# Computed mutation trials on an antibody Fv against a TPR repeat family protein

The target is the TPR repeat family protein from Orientia tsutsugamushi, possibly one domain of it.

Target sequence: MNKGVALRKLGQHQEAIKKFNLAIKYQPGFAEAYMNKGDTLKQLGQREKAIKNFELAIKYNPGLIAPYISNFKKARNAIEKVVTWLSI

Starting binder, an antibody Fv with heavy chain (H:) and light chain (L:), each numbered sequentially: VH: QVHLVQSGAEVKEPGSSVTVSCKASGGTFSNYRTSWVRQAPGQGLEWMGGITPGYGIVTSAQRFQGRVTFTADESTTTVYMDLSSLRSDDTAVYYCARGTEGITGILAIFFGEPFESWGQGTLVTVSS VL: EIVMTQSPATLSLSSGERATLSCRASRSVTKELAWYQQKPGQAPRLLIYDASNRATGFSARFAGSGSGTEFTLTISSLQSEDSAIYYCQQYFYAPHITFGQGTKVEIK

Here is the predicted structure of the unmutated complex.
Amino acid sequence: MNKGVALRKLGQHQEAIKKFNLAIKYQPGFAEAYMNKGDTLKQLGQREKAIKNFELAIKYNPGLIAPYISNFKKARNAIEKVVTWLSI
Amino acid sequence: QVHLVQSGAEVKEPGSSVTVSCKASGGTFSNYRTSWVRQAPGQGLEWMGGITPGYGIVTSAQRFQGRVTFTADESTTTVYMDLSSLRSDDTAVYYCARGTEGITGILAIFFGEPFESWGQGTLVTVSS
Amino acid sequence: EIVMTQSPATLSLSSGERATLSCRASRSVTKELAWYQQKPGQAPRLLIYDASNRATGFSARFAGSGSGTEFTLTISSLQSEDSAIYYCQQYFYAPHITFGQGTKVEIK
């Protein structure tokens, strides 16, 4: 593996996380920022942190799961369950 | 370790539909994704999509959207794949498959997984 | 759309030789790559996951390596039971799954 390429990619991911953290600080309910941060953390292999950010993305925008629900009635139930499950 | 047992071979006419079942035992069912992979004779593996039963979450490969439907029956721990408008190039062995205990439930749409458990396969032959 | 390309298509070697199978992804899949072994008339069997972790039941003769876009499966000292088709599979771009087209390993 070329060490220089790996270090450049790591720096790009760390800068992206800083950008998403700033977006979240400015707007704490910004689901897209949590989703993008989760994706970046996934690329870095930080699975547990990625999970936490994806959960927050769904909490603030339950519509993220709607395209994957098999029918309208089940979609309503699934979204309600997720919102309840993510409430603290 | 989950065990996956599929329904038997089928011979179908073009334009008809087929349902292949996949019964899971020895593991969890509701919040775990069951995926479907097919293999035409002499060809490679082709992912079709899958379902997470407890949430009713479905995914499908773009080329099968509109023709494939995934459903689940939690009382029998069985997943169903329905493929409609069959044509001769749908002749294949259809496998169900499941990954290891990793991400479960709703988060499965953000994480993929390798397939550790496979059904025995179901040959569907479409007459031409 | 991600494409997984395997080479060679067929690898024909003598028993005891070292086999090297290649898998290339059109985009980085990090280490989220699996290898499967499939023998005639059987379902695929998970061989390697996360690029380099060997699945239960496979000999240390099987080794996976790589990350990003280039991956290798190595079989040291080929045995007759290793004759099979080997597939790579990416699972990074969830929910999308992509398989390579396979490499057939034959024992002369």
């Amino acid at each position: 593996m070329n060490k220089g390429v790996a270090l450049r990619k790591l720096g790009q991911h760390q800068e992206a996380i800083k950008k998403f953290n700033l977006a979240i600080k400015y707007q704490p309910g910004f689901a897209e920022a949590y989703m993008n941060k989760g994706d970046t953390l996934k690329q870095l292999g930080q699975r547990e942190k990625a999970i936490k950010n994806f959960e927050l993305a769904i909490k603030y925008n339950p519509g993220l799961i709607a395209p994957y629900i098999s029918n309208f009635k089940k979609a309503r139930n699934a979204i309600e369950k997720v919102v309840t499950w993510l409430s603290i | 370790q989950v065990h996956l047992v599929q329904s038997g071979a089928e011979v179908k006419e073009p334009g008809s539909s087929v349902t292949v079942s996949c019964k899971a035992s020895g593991g969890t069912f509701s919040n775990y994704r069951t995926s479907w992979v097919r293999q035409a004779p002499g060809q490679g593996l082709e992912w079709m999509g899958g379902i997470t039963p407890g949430y009713g979450i479905v995914t499908s490969a773009q080329r099968f959207q509109g023709r494939v439907t995934f459903t689940a029956d939690e009382s029998t721990t069985t997943v169903y794949m329905d493929l409609s408008s069959l044509r001769s190039d749908d002749t294949a062995v259809y496998y169900c498959a499941r990954g290891t205990e990793g991400i479960t439930g709703i988060l499965a749409i953000f994480f993929g997984e390798p397939f550790e458990s496979w059904g025995q396969g179901t040959l569907v032959t479409v007459s031409s | 759309e991600i494409v997984m390309t395997q080479s060679p298509a067929t690898l024909s070697l003598s028993s005891g030789e070292r086999a090297t199978l290649s898998c290339r992804a059109s985009r980085s899949v990090t280490k989220e790559l699996a290898w499967y072994q499939q023998k005639p008339g059987q379902a695929p069997r998970l061989l390697i996951y996360d690029a380099s972790n060997r699945a239960t039941g496979f000999s240390a003769r099987f080794a996976g390596s790589g990350s990003g876009t280039e991956f290798t499966l190595t079989i040291s000292s080929l045995q007759s039971e290793d004759s099979a088709i080997y597939y790579c599979q990416q699972y990074f771009y969830a929910p999308h799954i992509t398989f390579g087209q396979g490499t057939k390993v034959e024992i002369k």

Every structure and every verdict on binding below was computed from a predicted interface, and none was measured.

## CDR-L3 and the tips of the heavy-chain loops

Trial 1 made the mutation L:Pro95Asn in CDR-L3. In the L:Pro95Asn variant, the interaction with the target was predicted to be strengthened. L:Pro95 had made only marginal contact with the target's Tyr68, and L:Asn95 had no steady contact at all. The visible gain lay elsewhere, where L:Glu32 in CDR-L1 formed a salt bridge with the target's Arg47. That pairing of opposite charges may account for the improvement. L:Pro95Asn was carried forward into the current lead.

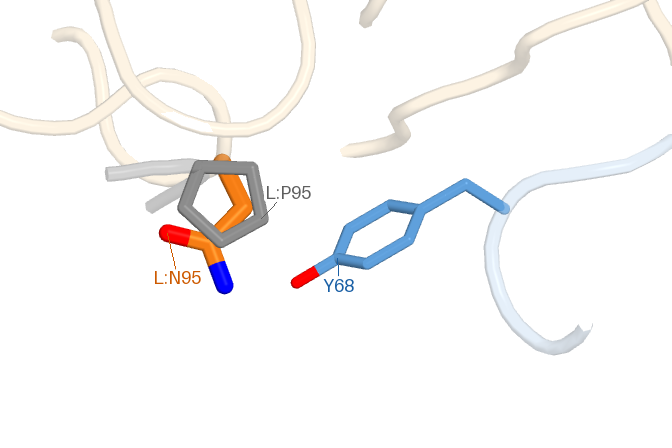
Close-up of L:Pro95Asn with the target's Tyr68; the old side chain is gray, the new one orange and the target blue. These views use one predicted model apiece and draw its polar contacts as dashes; a bond that most other predictions lack is treated as absent in the text.

Trial 2 combined H:Gly54Ser in CDR-H2 with H:Leu107Asp in CDR-H3. This pair in the binder was likely on par with the current lead, by prediction. H:Gly54 had made a backbone hydrogen bond to the target's Lys81, which H:Ser54 lost. H:Asp107 still packed against the target's Ile51, as the leucine had, but now sat near Glu55, a residue of like charge. The pose shifted: H:Tyr55 left Lys81, while H:Val58 and H:Ser60 gained hydrogen bonds with Ser70. These gains may have offset the losses. Neither mutation was kept.

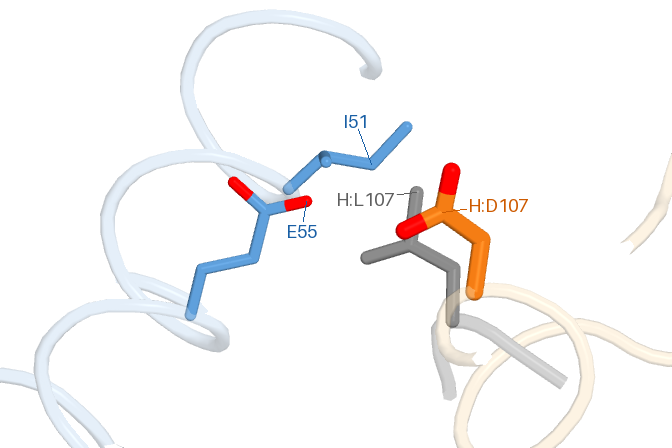
Close-up of H:Leu107Asp with the target's Ile51 and Glu55.

## The Phe110 pocket and the light-chain edge

Trial 3 paired H:Phe110Tyr in CDR-H3 with L:Thr30Ser in CDR-L1. The short version for the pair: likely worse binding, as modelled. H:Phe110 sat among the target's Met35, Phe54 and Ile58, and H:Tyr110 stayed there, with a backbone hydrogen bond to Lys42. L:Thr30 had lightly touched Lys42, Gln43 and Gly45; L:Ser30 reached only Gly45. The added hydroxyl may have suited the greasy pocket poorly, but the trial did not separate the two changes. The current lead stayed as it was.

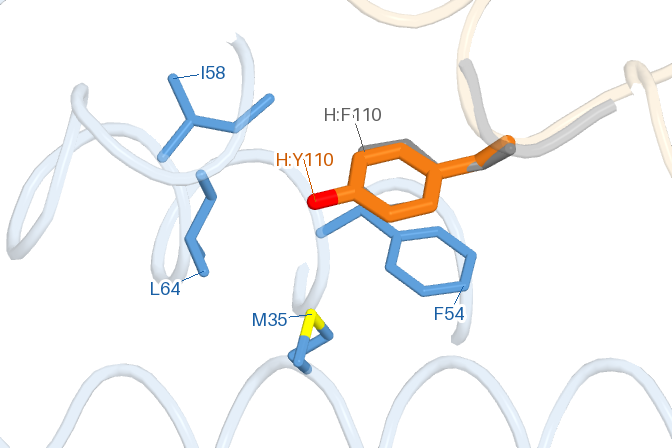
Close-up of H:Phe110Tyr with the target's Met35, Phe54, Ile58 and Leu64.

Trial 4 paired H:Ala108Leu in CDR-H3 with L:Thr30Pro in CDR-L1. In this double variant, the interaction with the target was predicted to be strengthened. Position H:108 had no steady target contact before or after. L:Pro30 packed against the target's Gly45, which L:Thr30 had only brushed. L:Asp50 in CDR-L2 also gained a salt bridge with Arg47, H:Ile103 settled on Ile51, and H:Leu107 moved from Ile51 to Glu55. Two backbone hydrogen bonds from CDR-H2, to Ser70 and Tyr68, were lost. The new charge pair may have helped, though neither mutation can be credited alone. Both entered the current lead.

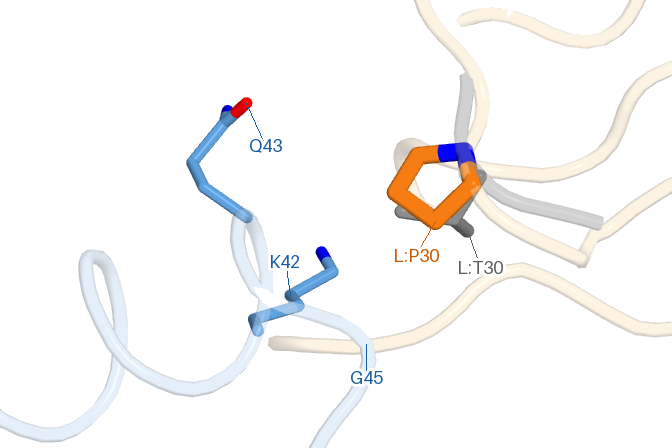
Close-up of L:Thr30Pro with the target's Lys42, Gln43 and Gly45.

Trial 5 combined H:Phe111Gln in CDR-H3 with L:Tyr93His in CDR-L3. The pair in the binder was likely a far poorer binder than the current lead, by prediction. H:Phe111 had packed across the target's Lys42, Arg47, Ile51 and Phe54, and L:Tyr93 had hydrogen-bonded to Gln43. The variant's placement on the target was too uncertain for its new contacts to be read. Exchanging a broad aromatic ring for a smaller polar chain probably cost packing, but the share of each mutation is unknown. Neither was retained.

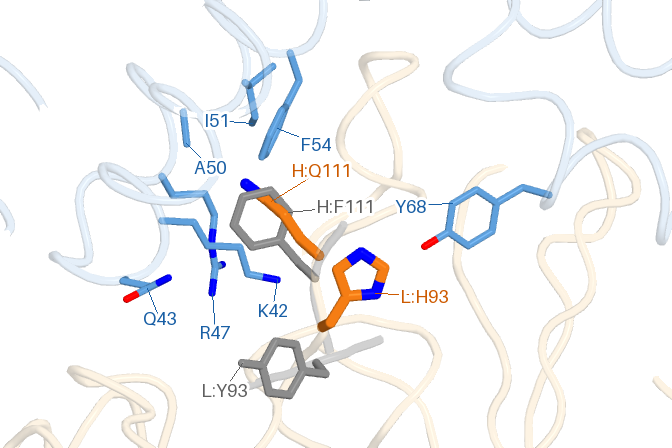
Close-up of H:Phe111Gln and L:Tyr93His with the target's Lys42, Gln43, Arg47, Ala50, Ile51, Phe54 and Tyr68.

## The Arg47 and Ile51 face

Trial 6 changed two CDR-H3 residues, H:Ile103Ser and H:Leu107Glu. The short version for the pair: likely no change in binding, as computed. H:Ile103 had packed on the target's Arg47 and Ile51; H:Ser103 held no steady contact. H:Leu107 had rested on Glu55, whereas H:Glu107 packed on Arg47 and Ile51 and formed a salt bridge with Arg47. The pose shifted, H:Gly54 lost its backbone hydrogen bond to Lys81, and H:Ile106 exchanged Ile65 for Ile51. The new charge pair may have compensated for the lost greasy contact. The current lead was left unchanged.

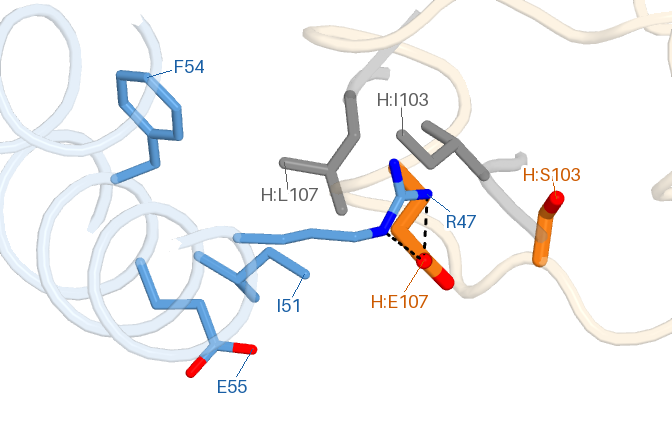
Close-up of H:Leu107Glu and H:Ile103Ser with the target's Arg47, Ile51, Phe54 and Glu55.

## CDR-H2 beside Lys81 and Val82

Trial 7 tested H:Gly54Ala in CDR-H2 by itself. In the H:Gly54Ala variant, the interaction with the target was predicted to be preserved. The backbone hydrogen bond to the target's Lys81 was present with glycine and with alanine. Because that bond comes from the backbone, one small methyl group probably left it undisturbed. With no predicted gain, the mutation was not adopted.

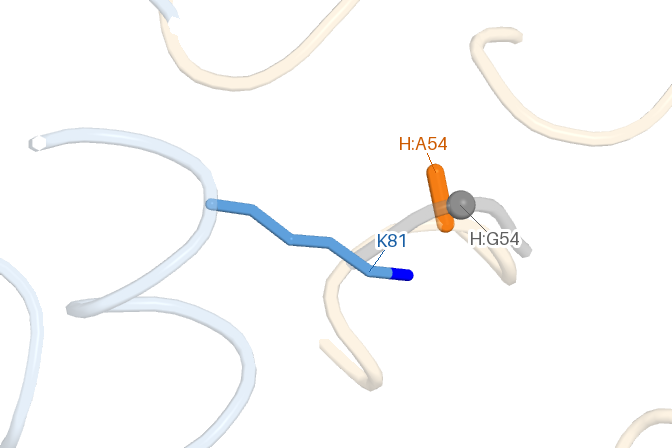
Close-up of H:Gly54Ala with the target's Lys81.

Trial 8 combined H:Thr52Ile in CDR-H2 with H:Glu113Asp in CDR-H3. The pair in the binder was likely a better binder than the current lead, by prediction. Neither position had a steady target contact before or after, and no contact elsewhere was seen to change. The contacts therefore do not explain the result, and the trial cannot say which mutation mattered. Both were carried forward.

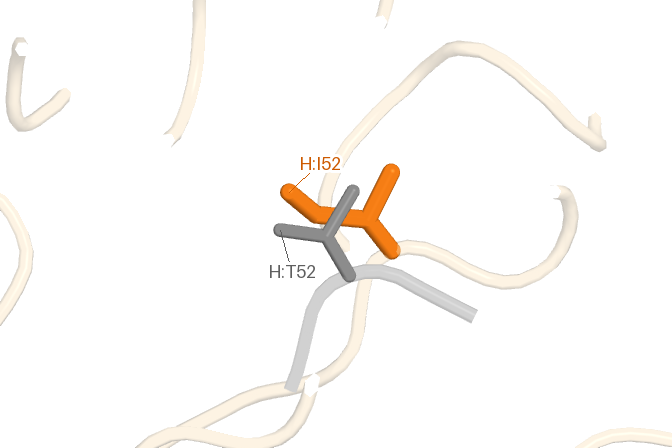
Close-up of H:Thr52Ile, with no target residue near enough to be drawn.

Trial 9 paired H:Tyr55Gln in CDR-H2 with L:Pro30Leu in CDR-L1. The short version for the pair: likely worse binding, as modelled. H:Tyr55 had packed on the target's Lys81 and Val82, while H:Gln55 only grazed them and Ala78. L:Pro30 had packed on Gly45; L:Leu30 spread into slight contacts with Lys42, Gln43 and Gly45. The pose shifted and the salt bridge between L:Asp50 and Arg47 disappeared. Losing the tyrosine ring probably reduced packing, but the light-chain change may also have contributed. The current lead kept H:Tyr55 and L:Pro30.

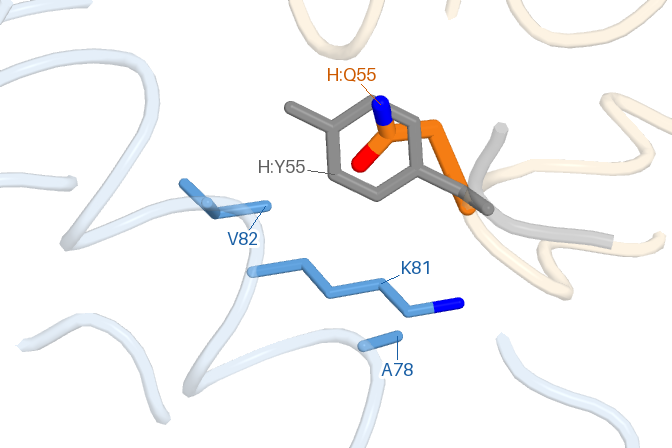
Close-up of H:Tyr55Gln with the target's Ala78, Lys81 and Val82.

## CDR-H3 across the helices, with CDR-H2 and CDR-L1 alongside

Trial 10 made the single mutation H:Ile103Tyr in CDR-H3. In the H:Ile103Tyr variant, the interaction with the target was predicted to be weakened. H:Ile103 had packed on the target's Ile51, but H:Tyr103 had only a loose contact with Arg47. The pose shifted around it: H:Ile106 left Ile65, H:Leu107 moved from Glu55 to Ile51, and H:Phe111 lost Phe54. The larger ring was probably harder to accommodate than isoleucine. H:Ile103 remained in the current lead.

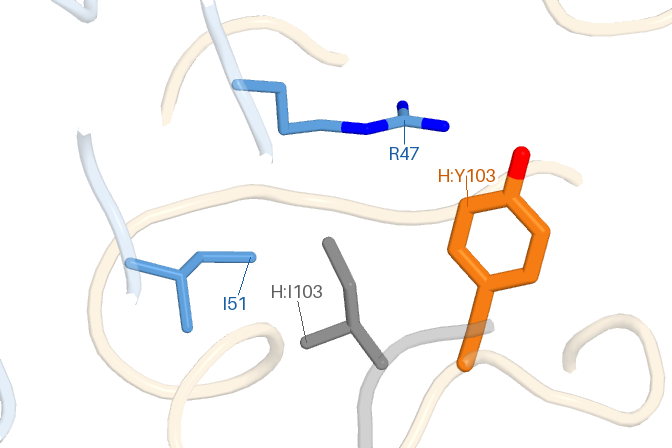
Close-up of H:Ile103Tyr with the target's Arg47 and Ile51.

Trial 11 combined H:Tyr55Asp in CDR-H2 with L:Glu32Asp in CDR-L1. The pair in the binder was likely a poorer binder than the current lead, by prediction. H:Tyr55 had packed on the target's Lys81 and Val82; H:Asp55 came only loosely near Lys74, Ala78 and Lys81. L:Asp32 preserved the salt bridge with Arg47. Nearby lysines might have favored an acid at H:55, but that apparently did not make up for the lost ring. The contacts point toward H:55 without proving it. Neither mutation was taken up.

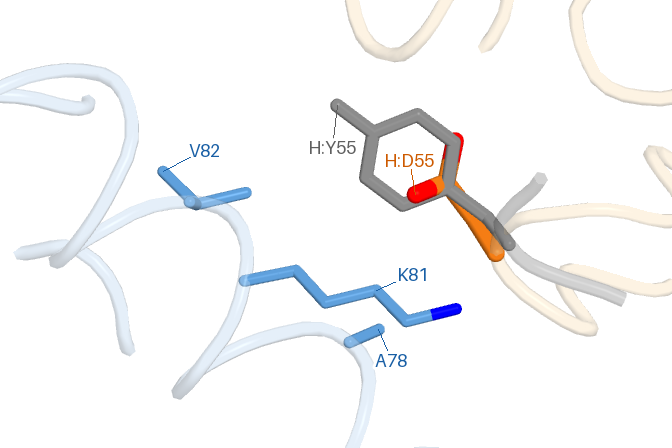
Close-up of H:Tyr55Asp with the target's Ala78, Lys81 and Val82.

Trial 12 paired H:Tyr55Trp in CDR-H2 with H:Phe110Tyr in CDR-H3. The short version for the pair: likely much worse binding, as computed. H:Trp55 packed on the target's Lys81 and Val82 as tyrosine had, and added Ala78. H:Tyr110 kept its backbone hydrogen bond to Lys42 and its packing on Phe54 and Ile58, but lost Met35 and Tyr68. A polar hydroxyl in this greasy pocket is a plausible cause, although the two mutations were not separated. The current lead was unaltered.

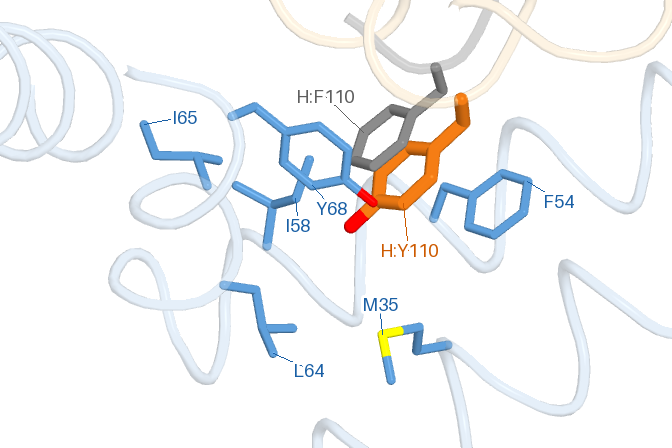
Close-up of H:Phe110Tyr with the target's Met35, Phe54, Ile58, Leu64, Ile65 and Tyr68.

Trial 13 combined H:Ile57Val in CDR-H2 with L:Glu32Gly in CDR-L1. In this double variant, the interaction with the target was predicted to be weakened. H:Ile57 had packed on the target's Ile69, whereas the shorter H:Val57 packed on Tyr68. L:Gly32 had no side chain with which to hold the salt bridge to Arg47. H:Leu107 also lost Glu55, H:Phe110 lost Tyr68, and L:Pro30 lost Gly45. The missing charge pair is a likely contributor, but not an isolated one. Both original residues stayed.

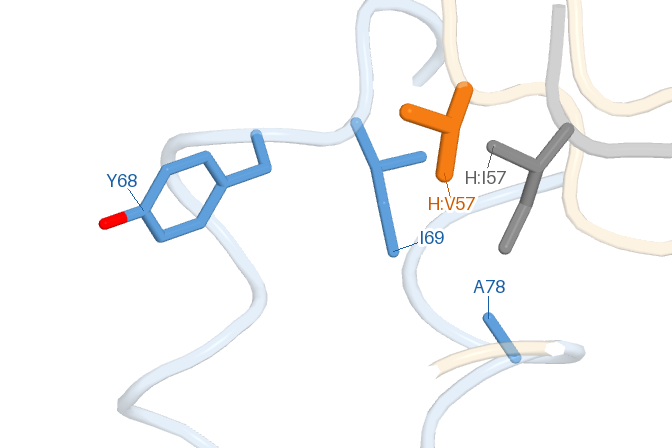
Close-up of H:Ile57Val with the target's Tyr68, Ile69 and Ala78.

## Around Phe54, Arg47 and Lys42

Trial 14 paired H:Tyr55Trp in CDR-H2 with H:Phe110Trp in CDR-H3. The pair in the binder was likely a poorer binder than the current lead, by prediction. H:Trp55 again packed on the target's Ala78, Lys81 and Val82. H:Trp110 retained Met35, Phe54, Ile58 and the backbone hydrogen bond to Lys42, but lost the packing on Tyr68 that H:Phe110 had made. The bulkier indole may have fitted the pocket less well, though H:Trp55 could share the blame. Neither was carried forward.

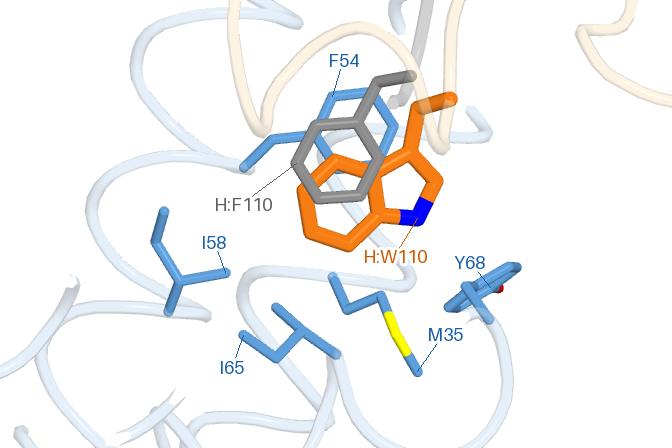
Close-up of H:Phe110Trp with the target's Met35, Phe54, Ile58, Ile65 and Tyr68.

Trial 15 combined H:Leu107His in CDR-H3 with L:Asp50Trp in CDR-L2. The short version for the pair: likely worse binding, as modelled. H:Leu107 had packed on the target's Glu55, while H:His107 packed on Arg47 and Ile51. L:Asp50 had formed a salt bridge with Arg47; L:Trp50 had only slight contact there. The pose shifted, with H:Ile103 losing Ile51, H:Ile106 losing Ile65 and H:Phe111 losing Phe54. Removing a negative charge opposite arginine probably hurt, but the pairing leaves this open. The current lead did not change.

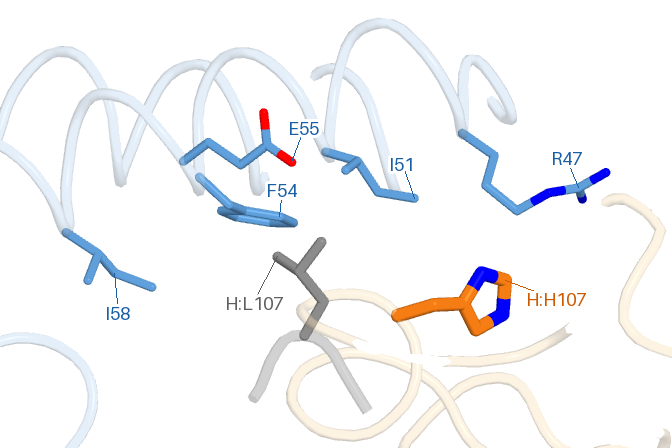
Close-up of H:Leu107His with the target's Arg47, Ile51, Phe54, Glu55 and Ile58.

Trial 16 tested L:Phe92Thr in CDR-L3 alone. In the L:Phe92Thr variant, the interaction with the target was predicted to be greatly weakened. The backbone hydrogen bond to the target's Lys42 survived, but the packing of L:Phe92 on Lys42 and Gln43 was gone. L:Pro30 also moved from Gly45 to Gln43. Threonine is much smaller than phenylalanine and has no ring, so the lost packing is the likely reason. L:Phe92 was kept.

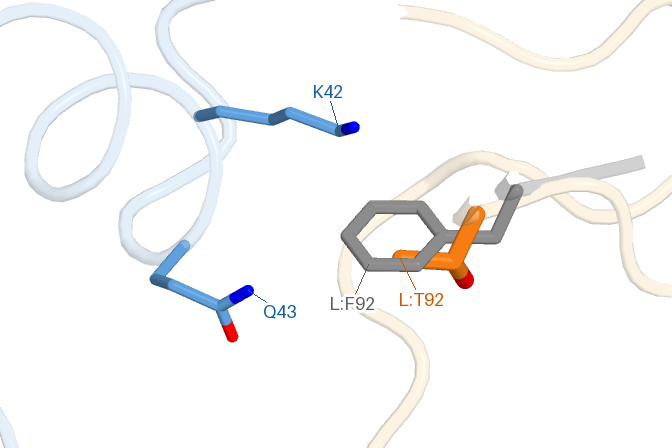
Close-up of L:Phe92Thr with the target's Lys42 and Gln43.

Trial 17 paired H:Phe110Trp in CDR-H3 with L:Tyr93Pro in CDR-L3. The pair in the binder was likely a far poorer binder than the current lead, by prediction. H:Phe110 had packed on the target's Met35, Phe54, Ile58 and Tyr68 and made its backbone hydrogen bond to Lys42; L:Tyr93 had only light contact with Lys42 and Gln43. The variant could not be placed reliably on the target, so the contacts cannot explain the size of the drop or divide it between the mutations. Neither was adopted.

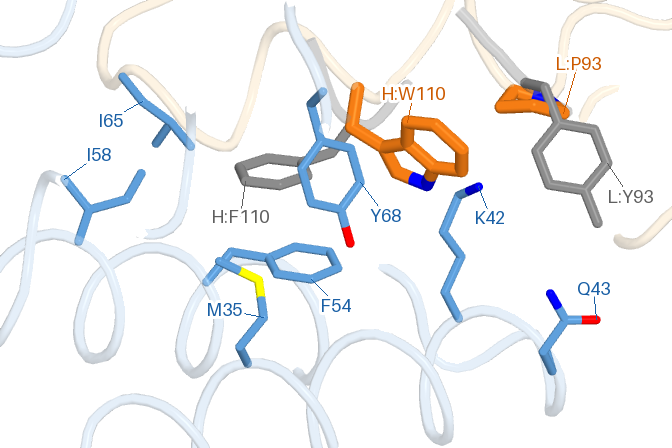
Close-up of H:Phe110Trp and L:Tyr93Pro, laid onto the earlier design's pose, with the target's Met35, Lys42, Gln43, Phe54, Ile58, Ile65 and Tyr68.

## The whole interface

The best design overall was the lead left by trial 8, carrying L:Pro95Asn, H:Ala108Leu, L:Thr30Pro, H:Thr52Ile and H:Glu113Asp. It was predicted to bind far better than the starting design.

Final binder: VH: QVHLVQSGAEVKEPGSSVTVSCKASGGTFSNYRTSWVRQAPGQGLEWMGGIIPGYGIVTSAQRFQGRVTFTADESTTTVYMDLSSLRSDDTAVYYCARGTEGITGILLIFFGDPFESWGQGTLVTVSS VL: EIVMTQSPATLSLSSGERATLSCRASRSVPKELAWYQQKPGQAPRLLIYDASNRATGFSARFAGSGSGTEFTLTISSLQSEDSAIYYCQQYFYANHITFGQGTKVEIK

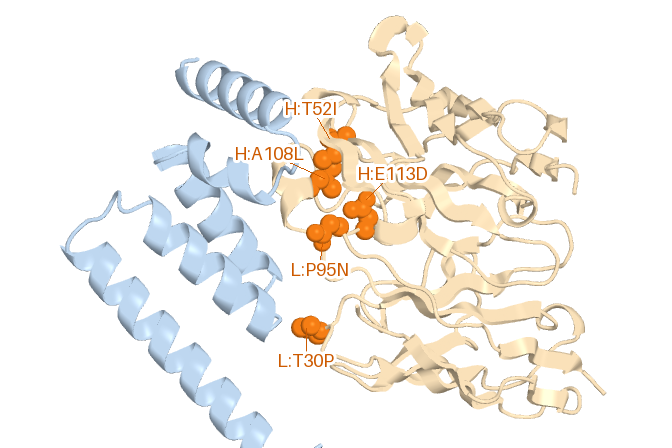
The whole final complex, with the target pale blue, the binder pale orange and the side chains that differ from the start shown as orange spheres.

## What this target wants from a binder

The predictions favored a greasy, largely aromatic CDR-H3 laid across the target's helices, framed by acids near Arg47. The clearest single lesson is L:Phe92, whose ring covered Lys42 and Gln43: threonine alone brought a large predicted loss, even with the backbone hydrogen bond intact.

At H:110, phenylalanine suited the pocket of Met35, Phe54, Ile58 and Tyr68. Tyrosine and tryptophan fared worse in every trial, though always beside another mutation. H:Phe111 also appears to need its ring, on the evidence of one paired trial. H:Ile106 and H:Ile109 packed on Ile65 in the final design but were never varied.

H:Ile103 favored a compact greasy side chain over tyrosine, which was tested alone; serine was tolerated only alongside H:Leu107Glu. H:107 was more permissive, since acids there came out level in pairs, while histidine came in a weaker one.

H:Tyr55 served well beside Lys81 and Val82. Glutamine, aspartate and tryptophan all appeared in weaker pairs, so tyrosine is the safer choice, not a proven requirement. H:Gly54 tolerated alanine, which kept the backbone hydrogen bond to Lys81.

Arg47 called for negative charge, supplied by L:Glu32 and L:Asp50. Variants that lost either salt bridge were predicted to be weaker, again with other changes present. At L:30, proline against Gly45 was part of an improved pair, whereas serine and leucine were in weaker ones.

The predictions therefore advise against shrinking the aromatic anchors, adding polarity or bulk at H:110, or removing the acids facing Arg47. They also leave room for changes away from direct contact: L:Pro95Asn helped on its own, and H:Thr52Ile with H:Glu113Asp helped for reasons the contacts do not show.